The target is the ribosomal processing cysteine protease Prp from an Oscillospiraceae bacterium.

Target sequence: MIKVTIFYQKKNSVSGFKIEGHSGYSEKGSDIVCSAVTTVAMTVVNGLTDVVGIRTKAKVCDGFLECIFPKKLSAEQEYGAKVLTDSMYLTLKNIEQQYKDYIVIIERRCSK

Starting nanobody, numbered sequentially along the chain: QVQLVESGGGLVQPGGSLRLSCAASGFLLSDDDTYWVRQAPGKGPEWLSHMNKDGSTIKYTDSVKGRFTISRDNAKNTLYLQMNSLKPDDTAVYYCVADVDDETFDDYWGQGTQVTVSS

All structures and binding effects described here come from computation, and none is an experimental measurement.

The first design makes the swap Asp101→Phe in the nanobody's CDR3, where the aspartate's backbone hydrogen-bonds to the target's Ser111. It is predicted to bind far worse, and no reliable complex emerges. A backbone bond could in principle survive the swap, so the likelier difficulty is a large hydrophobic ring beside the target's polar, basic tail. The starting nanobody remains the working design.

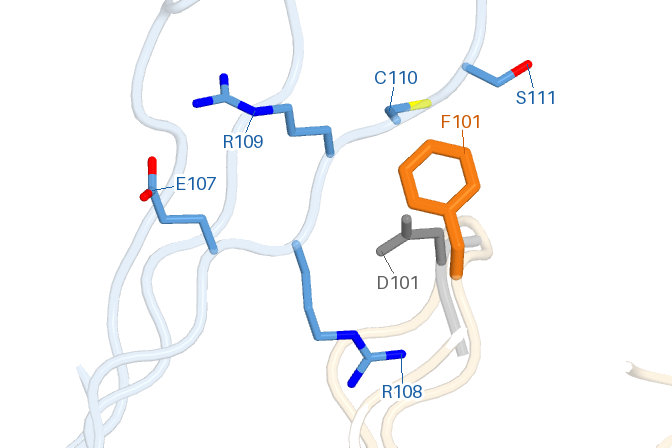
Asp101→Phe near target residues Arg108 to Ser111, with the old side chain in gray, the new one in orange and the target in blue. Only one of the repeated predictions is pictured each time, with dashes for its possible hydrogen bonds; the discussion ignores those that don't recur across predictions.

In Lys59→Tyr + Phe105→Gln, the CDR2 lysine rests against the target's Met1 and Lys100, pairs with Glu96, and hydrogen-bonds to the backbone of Lys100 and Ile103. The CDR3 phenylalanine lies against the target's Phe7, Ser15 and Ile68, with a backbone bond to Lys18. Predicted affinity falls sharply, and the pair is dropped. With no dependable pose, the loss could reflect the missing charge, the missing ring or both.

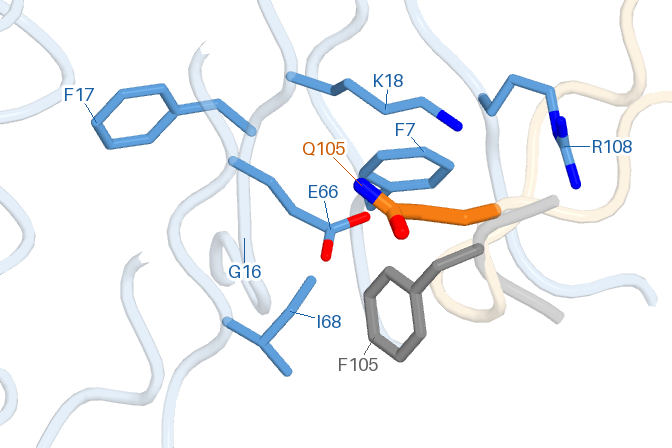
Phe105→Gln laid onto the earlier design's pose, near the target's Phe7, Lys18 and Ile68.

Val100→Thr alters a CDR3 residue whose backbone bonds to the target's Arg108. The swap is computed to be strongly unfavorable and is not kept. The binder cannot be placed with confidence, which the contacts do not explain. Threonine is close to valine in shape, so perhaps the loop needs a hydrophobic residue here to hold its conformation.

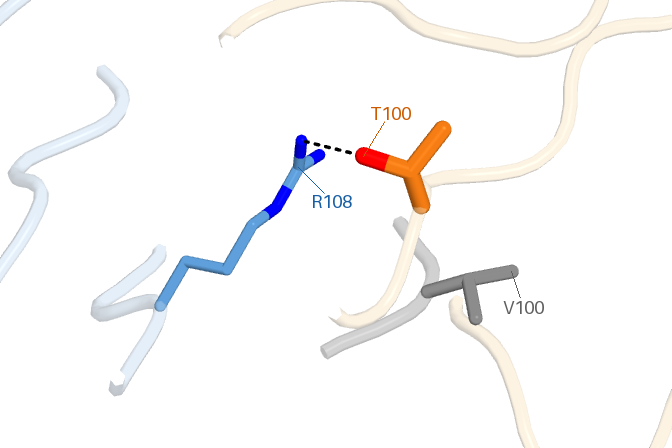
Val100→Thr beside the target's Arg108.

Lys59→Trp + Asp107→Gln replaces the binder's partner for Glu96 along with a CDR3 aspartate that forms salt bridges to the target's Lys3, Lys18 and Arg108, close to the like-charged Glu20. The combination is expected to hurt badly and is discarded. No trustworthy pose results. Both swaps remove charge pairs, and their effects cannot be separated.

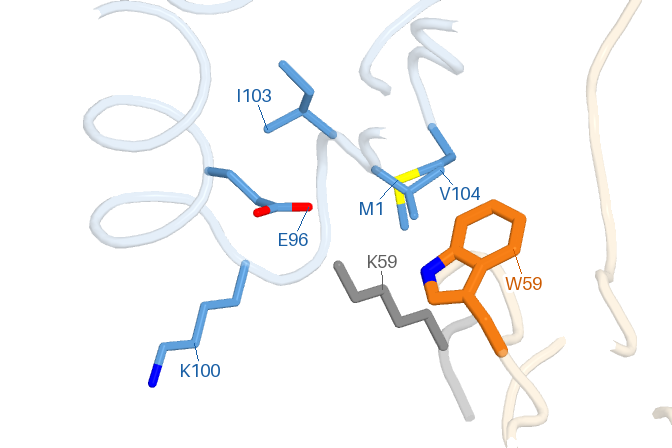
Lys59→Trp near the target's Met1, Glu96, Lys100 and Ile103.

The next design is Tyr35→His + Asp102→Arg + Phe105→Gly. Tyr35 in CDR1 leans on the target's Lys3, Asp102 in CDR3 pairs with its Arg108, and Phe105 covers the patch at Phe7 and Ile68. It is predicted to bind worse, so the working design stands. His35 touches Lys3 and Ile106, but Arg102 only grazes Arg108, and Gly105 retains just a backbone bond, now to Arg108. Facing one arginine with another and uncovering the hydrophobic patch are both plausible costs.

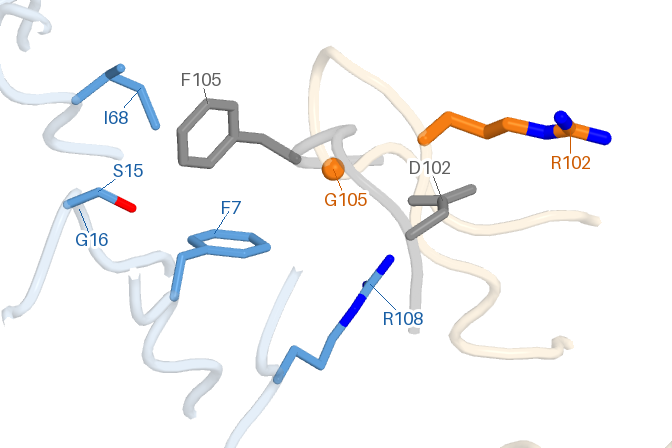
Phe105→Gly and Asp102→Arg with the target's Phe7, Ser15, Ile68 and Arg108.

Tyr35→Gly + Glu103→Phe + Asp106→Tyr changes the binder's tyrosine next to Lys3, a CDR3 glutamate touching the target's Cys110, and a CDR3 aspartate whose backbone bonds to Arg108. Predicted affinity drops steeply, and none of the swaps is retained. The complex is too uncertain to interpret, though trading acids for aromatic rings may suit this basic surface poorly.

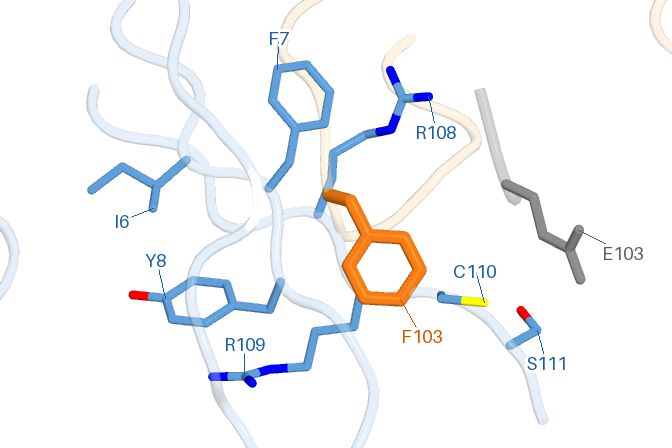
Glu103→Phe laid onto the earlier design's pose, near the target's Phe7 and Arg108 to Ser111.

Tyr35→Pro + Phe105→Arg + Asp106→Glu revisits the binder residues that meet the target's Lys3, Phe7 and Arg108, respectively. The set is predicted to be highly deleterious and is abandoned. No credible binding mode is found. Proline may distort the binder's strand, and arginine would bring positive charge to a hydrophobic patch flanked by the target's Lys18.

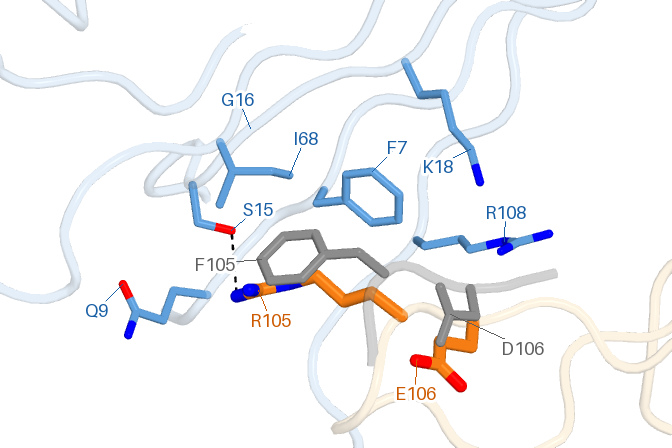
Phe105→Arg and Asp106→Glu near the target's Phe7, Lys18, Ile68 and Arg108.

On its own, Glu103→Gln removes the charge from the binder residue touching the target's Cys110. It is predicted to be neutral and is not adopted. Glutamine keeps that contact, while the binder's Asp101 gains a salt bridge to Arg108. The charge at position 103 therefore appears dispensable.

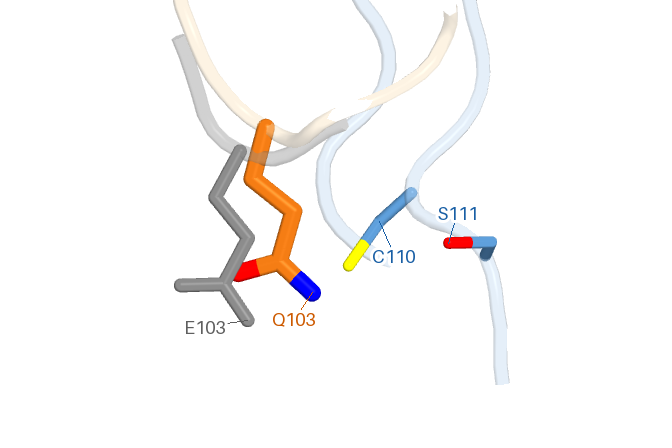
Glu103→Gln beside the target's Cys110 and Ser111.

Asp33→Glu lengthens a CDR1 side chain that sits against the target's Ile106. This design is predicted to bind better and becomes the working design. Glu33 still meets Ile106, and the binder's Asp101 gains a hydrogen bond to the backbone of the target's Arg109. The extra methylene may fit the isoleucine more snugly while letting the carboxylate reach solvent.

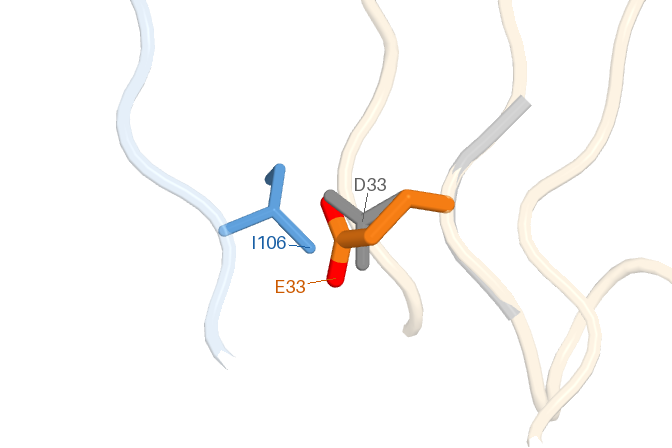
Asp33→Glu against the target's Ile106.

Asp99→Tyr + Asp101→Glu + Asp106→Gln acts on CDR3, where Asp99 bridges the target's Lys3 and Arg108, Asp101 bonds to the Arg109 backbone, and the backbone of Asp106 bonds to Arg108. Predicted affinity falls, and the swaps are set aside. Tyr99 lies against Arg108 without the salt bridges, Glu101 only skims the target's tail, and Gln106 has no lasting contact. The binder's Asp102 and Thr104 also release Arg108, suggesting that the loop loosens as a whole.

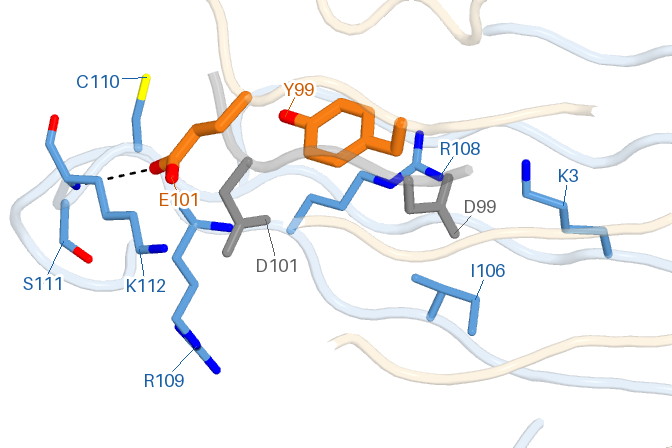
Asp101→Glu and Asp99→Tyr with the target's Lys3, Ile106 and Arg108 to Lys112.

Thr104→Trp replaces a CDR3 residue that hydrogen-bonds to the target's Arg108 through both backbone and side chain. The swap is expected to hurt severely and is rejected. The modelled complex is no longer reliable, probably because the indole loses the hydroxyl's bond and crowds the loop around the arginine.

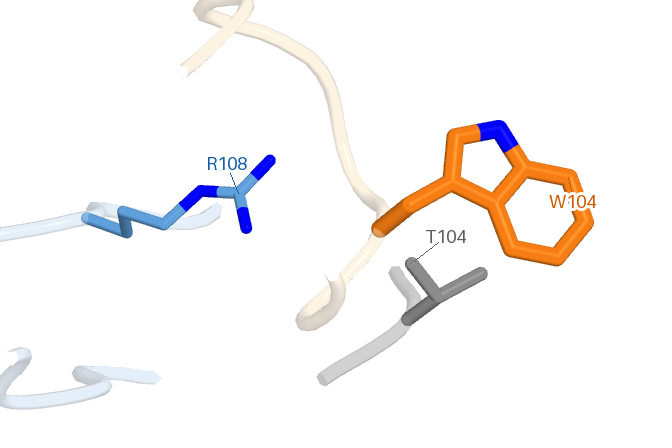
Thr104→Trp beside the target's Arg108.

In Phe105→Tyr + Asp107→Ser, the binder's ring contacts the target's Phe7, Ser15 and Ile68, while the aspartate now pairs with Lys3 and Arg108, still near Glu20. The pair is computed to be favorable and enters the working design. Tyr105 preserves the hydrophobic contacts and hydrogen-bonds to Ser15. Ser107 bonds to Lys3, and the binder's Asp106 picks up a salt bridge to Lys18, although Asp101 loses its bond to Arg109. The gain could come from the new hydroxyl on the ring, from relieving repulsion with Glu20, or from both.

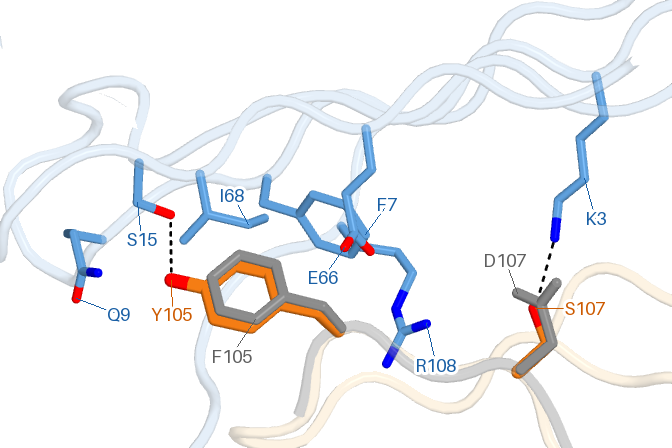
Phe105→Tyr and Asp107→Ser with the target's Lys3, Phe7, Ser15, Ile68 and Arg108.

Lys59→His + Val100→Arg + Ser107→Arg changes the binder's links to the target's Glu96, Arg108 and Lys3, in that order. The design is predicted to bind much worse and goes no further. Its placement is unresolved. Histidine probably lacks the reach and charge of lysine, and the new arginines would face residues that are already positive.

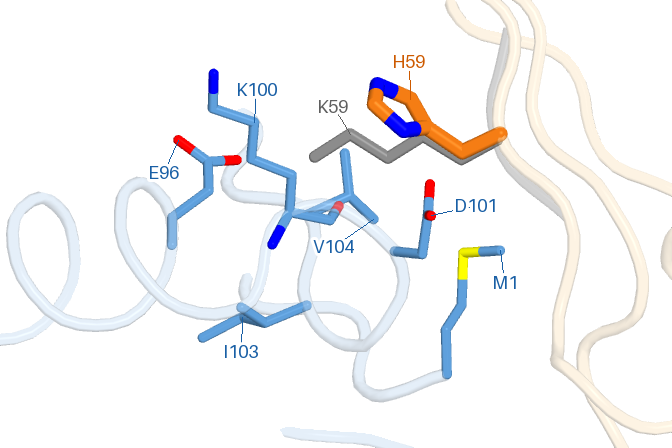
Lys59→His laid onto the earlier design's pose, near the target's Met1, Glu96, Lys100 and Ile103.

Asp101→Glu is then made alone, at a residue whose backbone now bonds to the target's Ser111. It is predicted to be deleterious, so aspartate stays. Glu101 makes only faint contact with Arg108. The binder's Asp102 and Thr104 again lose their bonds to that arginine, and Tyr105 loses its bond to Ser15. Since the charge is unchanged, the short side chain seems important for the loop's geometry.

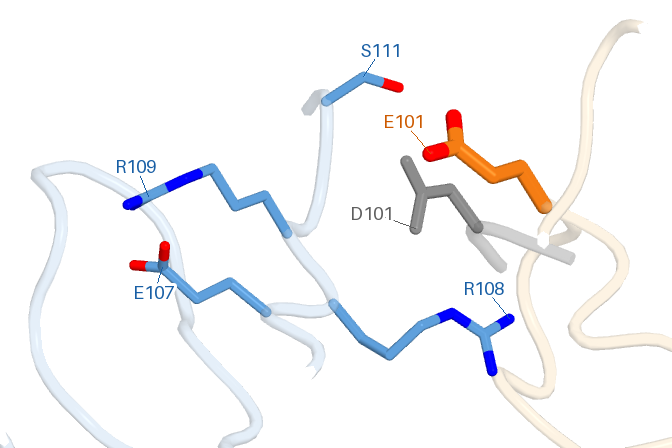
Asp101→Glu near the target's Arg108, Arg109 and Ser111.

With Asp102→Leu + Tyr105→Ile + Asp106→Glu, the binder residues in question are a salt-bridge partner of the target's Arg108, the ring at Phe7, Ser15 and Ile68, and the acid paired with Lys18. Predicted affinity falls a long way, leaving the working design unchanged. Leu102 makes no stable contact, Ile105 reaches only Phe7, and Glu106 keeps its backbone bond to Arg108 but loses Lys18. Each position gives something up, so the cost may be shared.

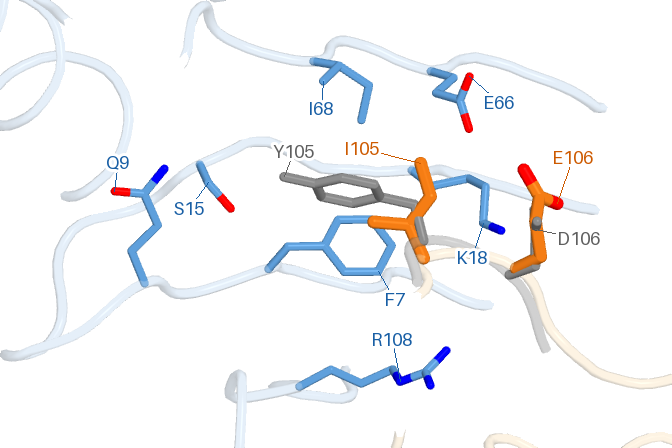
Tyr105→Ile and Asp106→Glu with the target's Phe7, Ser15, Lys18, Ile68 and Arg108.

Glu103→Asp shortens a binder residue that now touches the target's Cys110 and forms a salt bridge with Lys112. Predicted affinity is essentially unchanged, and glutamate is kept. Asp103 merely brushes Cys110 and Ser111, while the binder's Asp101 regains its bond to the Arg109 backbone. The salt bridge at the target's terminus appears to be easily spared.

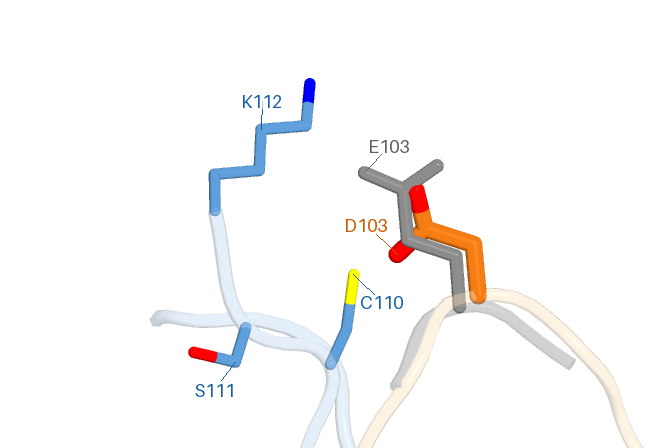
Glu103→Asp near the target's Cys110, Ser111 and Lys112.

Asp99→Gln neutralizes the binder's acid that bridges the target's Lys3 and Arg108. The swap is computed to be very unfavorable and is discarded. No convincing complex forms. As with the earlier design containing tyrosine here, the result suggests that these basic residues need a carboxylate between them.

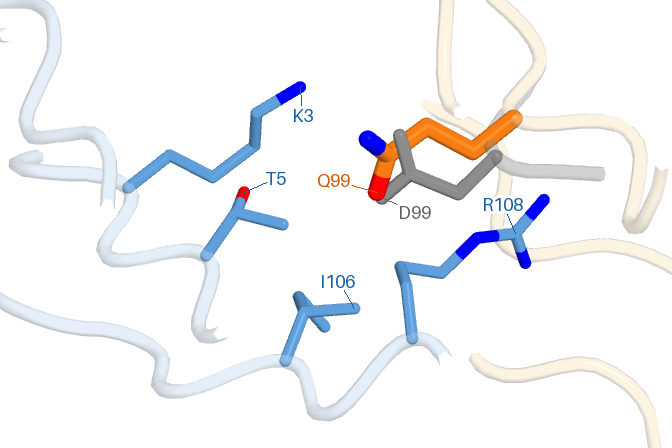
Asp99→Gln among the target's Lys3, Thr5, Ile106 and Arg108.

Ser56→Thr modifies a CDR2 residue with no persistent contact to the target. It is expected neither to help nor to hurt, and is not carried forward. Threonine also stays clear of the target, so its methyl group presumably has little to act on.

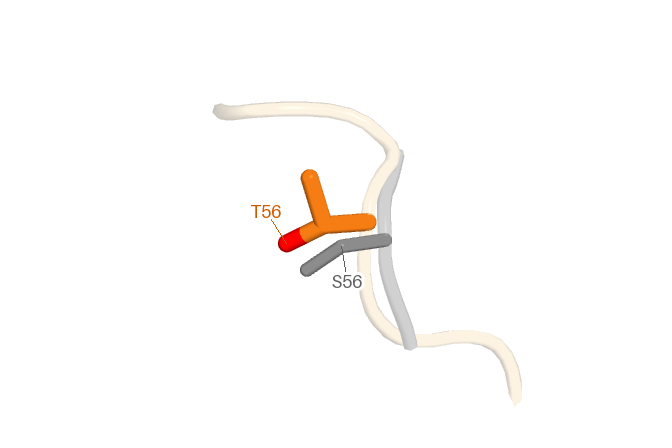
Ser56→Thr, with no target residue close enough to be drawn.

Leu28→Thr + Asp32→Glu + Glu103→Asp combines two CDR1 positions that lack steady target contacts with the glutamate at the target's Cys110 and Lys112. The combination is predicted to be beneficial and becomes the working design. Thr28 and Glu32 remain off the interface, Asp103 hydrogen-bonds to Ser111, and Asp101 bonds to the Arg109 backbone. Because Glu103→Asp alone was predicted to be neutral, the CDR1 swaps probably contribute, though the contacts do not show how.

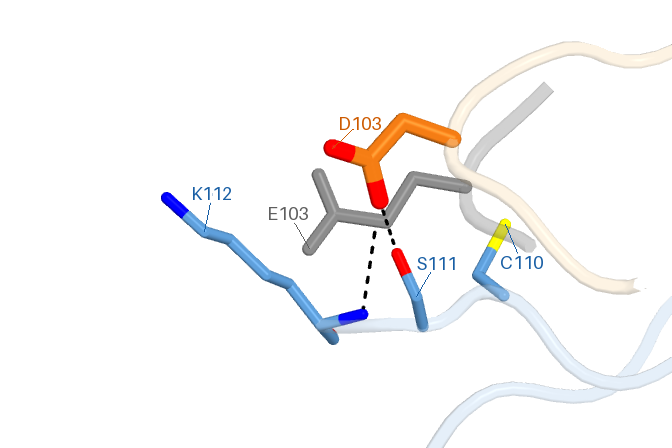
Glu103→Asp with the target's Cys110, Ser111 and Lys112.

This design is the best overall, carrying Leu28→Thr + Asp32→Glu + Asp33→Glu + Glu103→Asp + Phe105→Tyr + Asp107→Ser. It is predicted to bind far better than the starting nanobody, with a confidently modelled interface.

Final sequence: QVQLVESGGGLVQPGGSLRLSCAASGFTLSDEETYWVRQAPGKGPEWLSHMNKDGSTIKYTDSVKGRFTISRDNAKNTLYLQMNSLKPDDTAVYYCVADVDDDTYDSYWGQGTQVTVSS

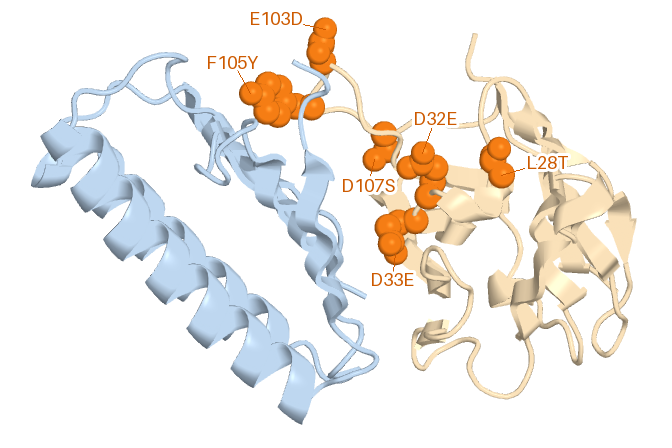
The final complex, with the target in pale blue, the binder in pale orange and the side chains that differ from the start as orange spheres.

Against this target, the predictions favor an acidic CDR3 fitted around the target's Lys3, Lys18 and Arg108. On the binder, single swaps support aspartate at 99 and 101, valine at 100 and threonine at 104. Aspartates at 102 and 106 supply further salt bridges, though they were changed only in combinations. Position 105 appears to need an aromatic ring over the target's Phe7 and Ile68, and tyrosine there, reaching Ser15, is favored together with a small, neutral serine at 107 near Glu20.

Outside CDR3, the predictions favor the binder's Glu33 against the target's Ile106. They also support retaining Lys59 opposite Glu96 and Tyr35 against Lys3, although neither was tested alone. Binder positions 56 and 103 tolerate conservative changes. The swaps to avoid, as computed, are those that put bulky rings at 101 or 104, lengthen Asp101, make Val100 polar or neutralize Asp99, and probably those that add positive charge to CDR3.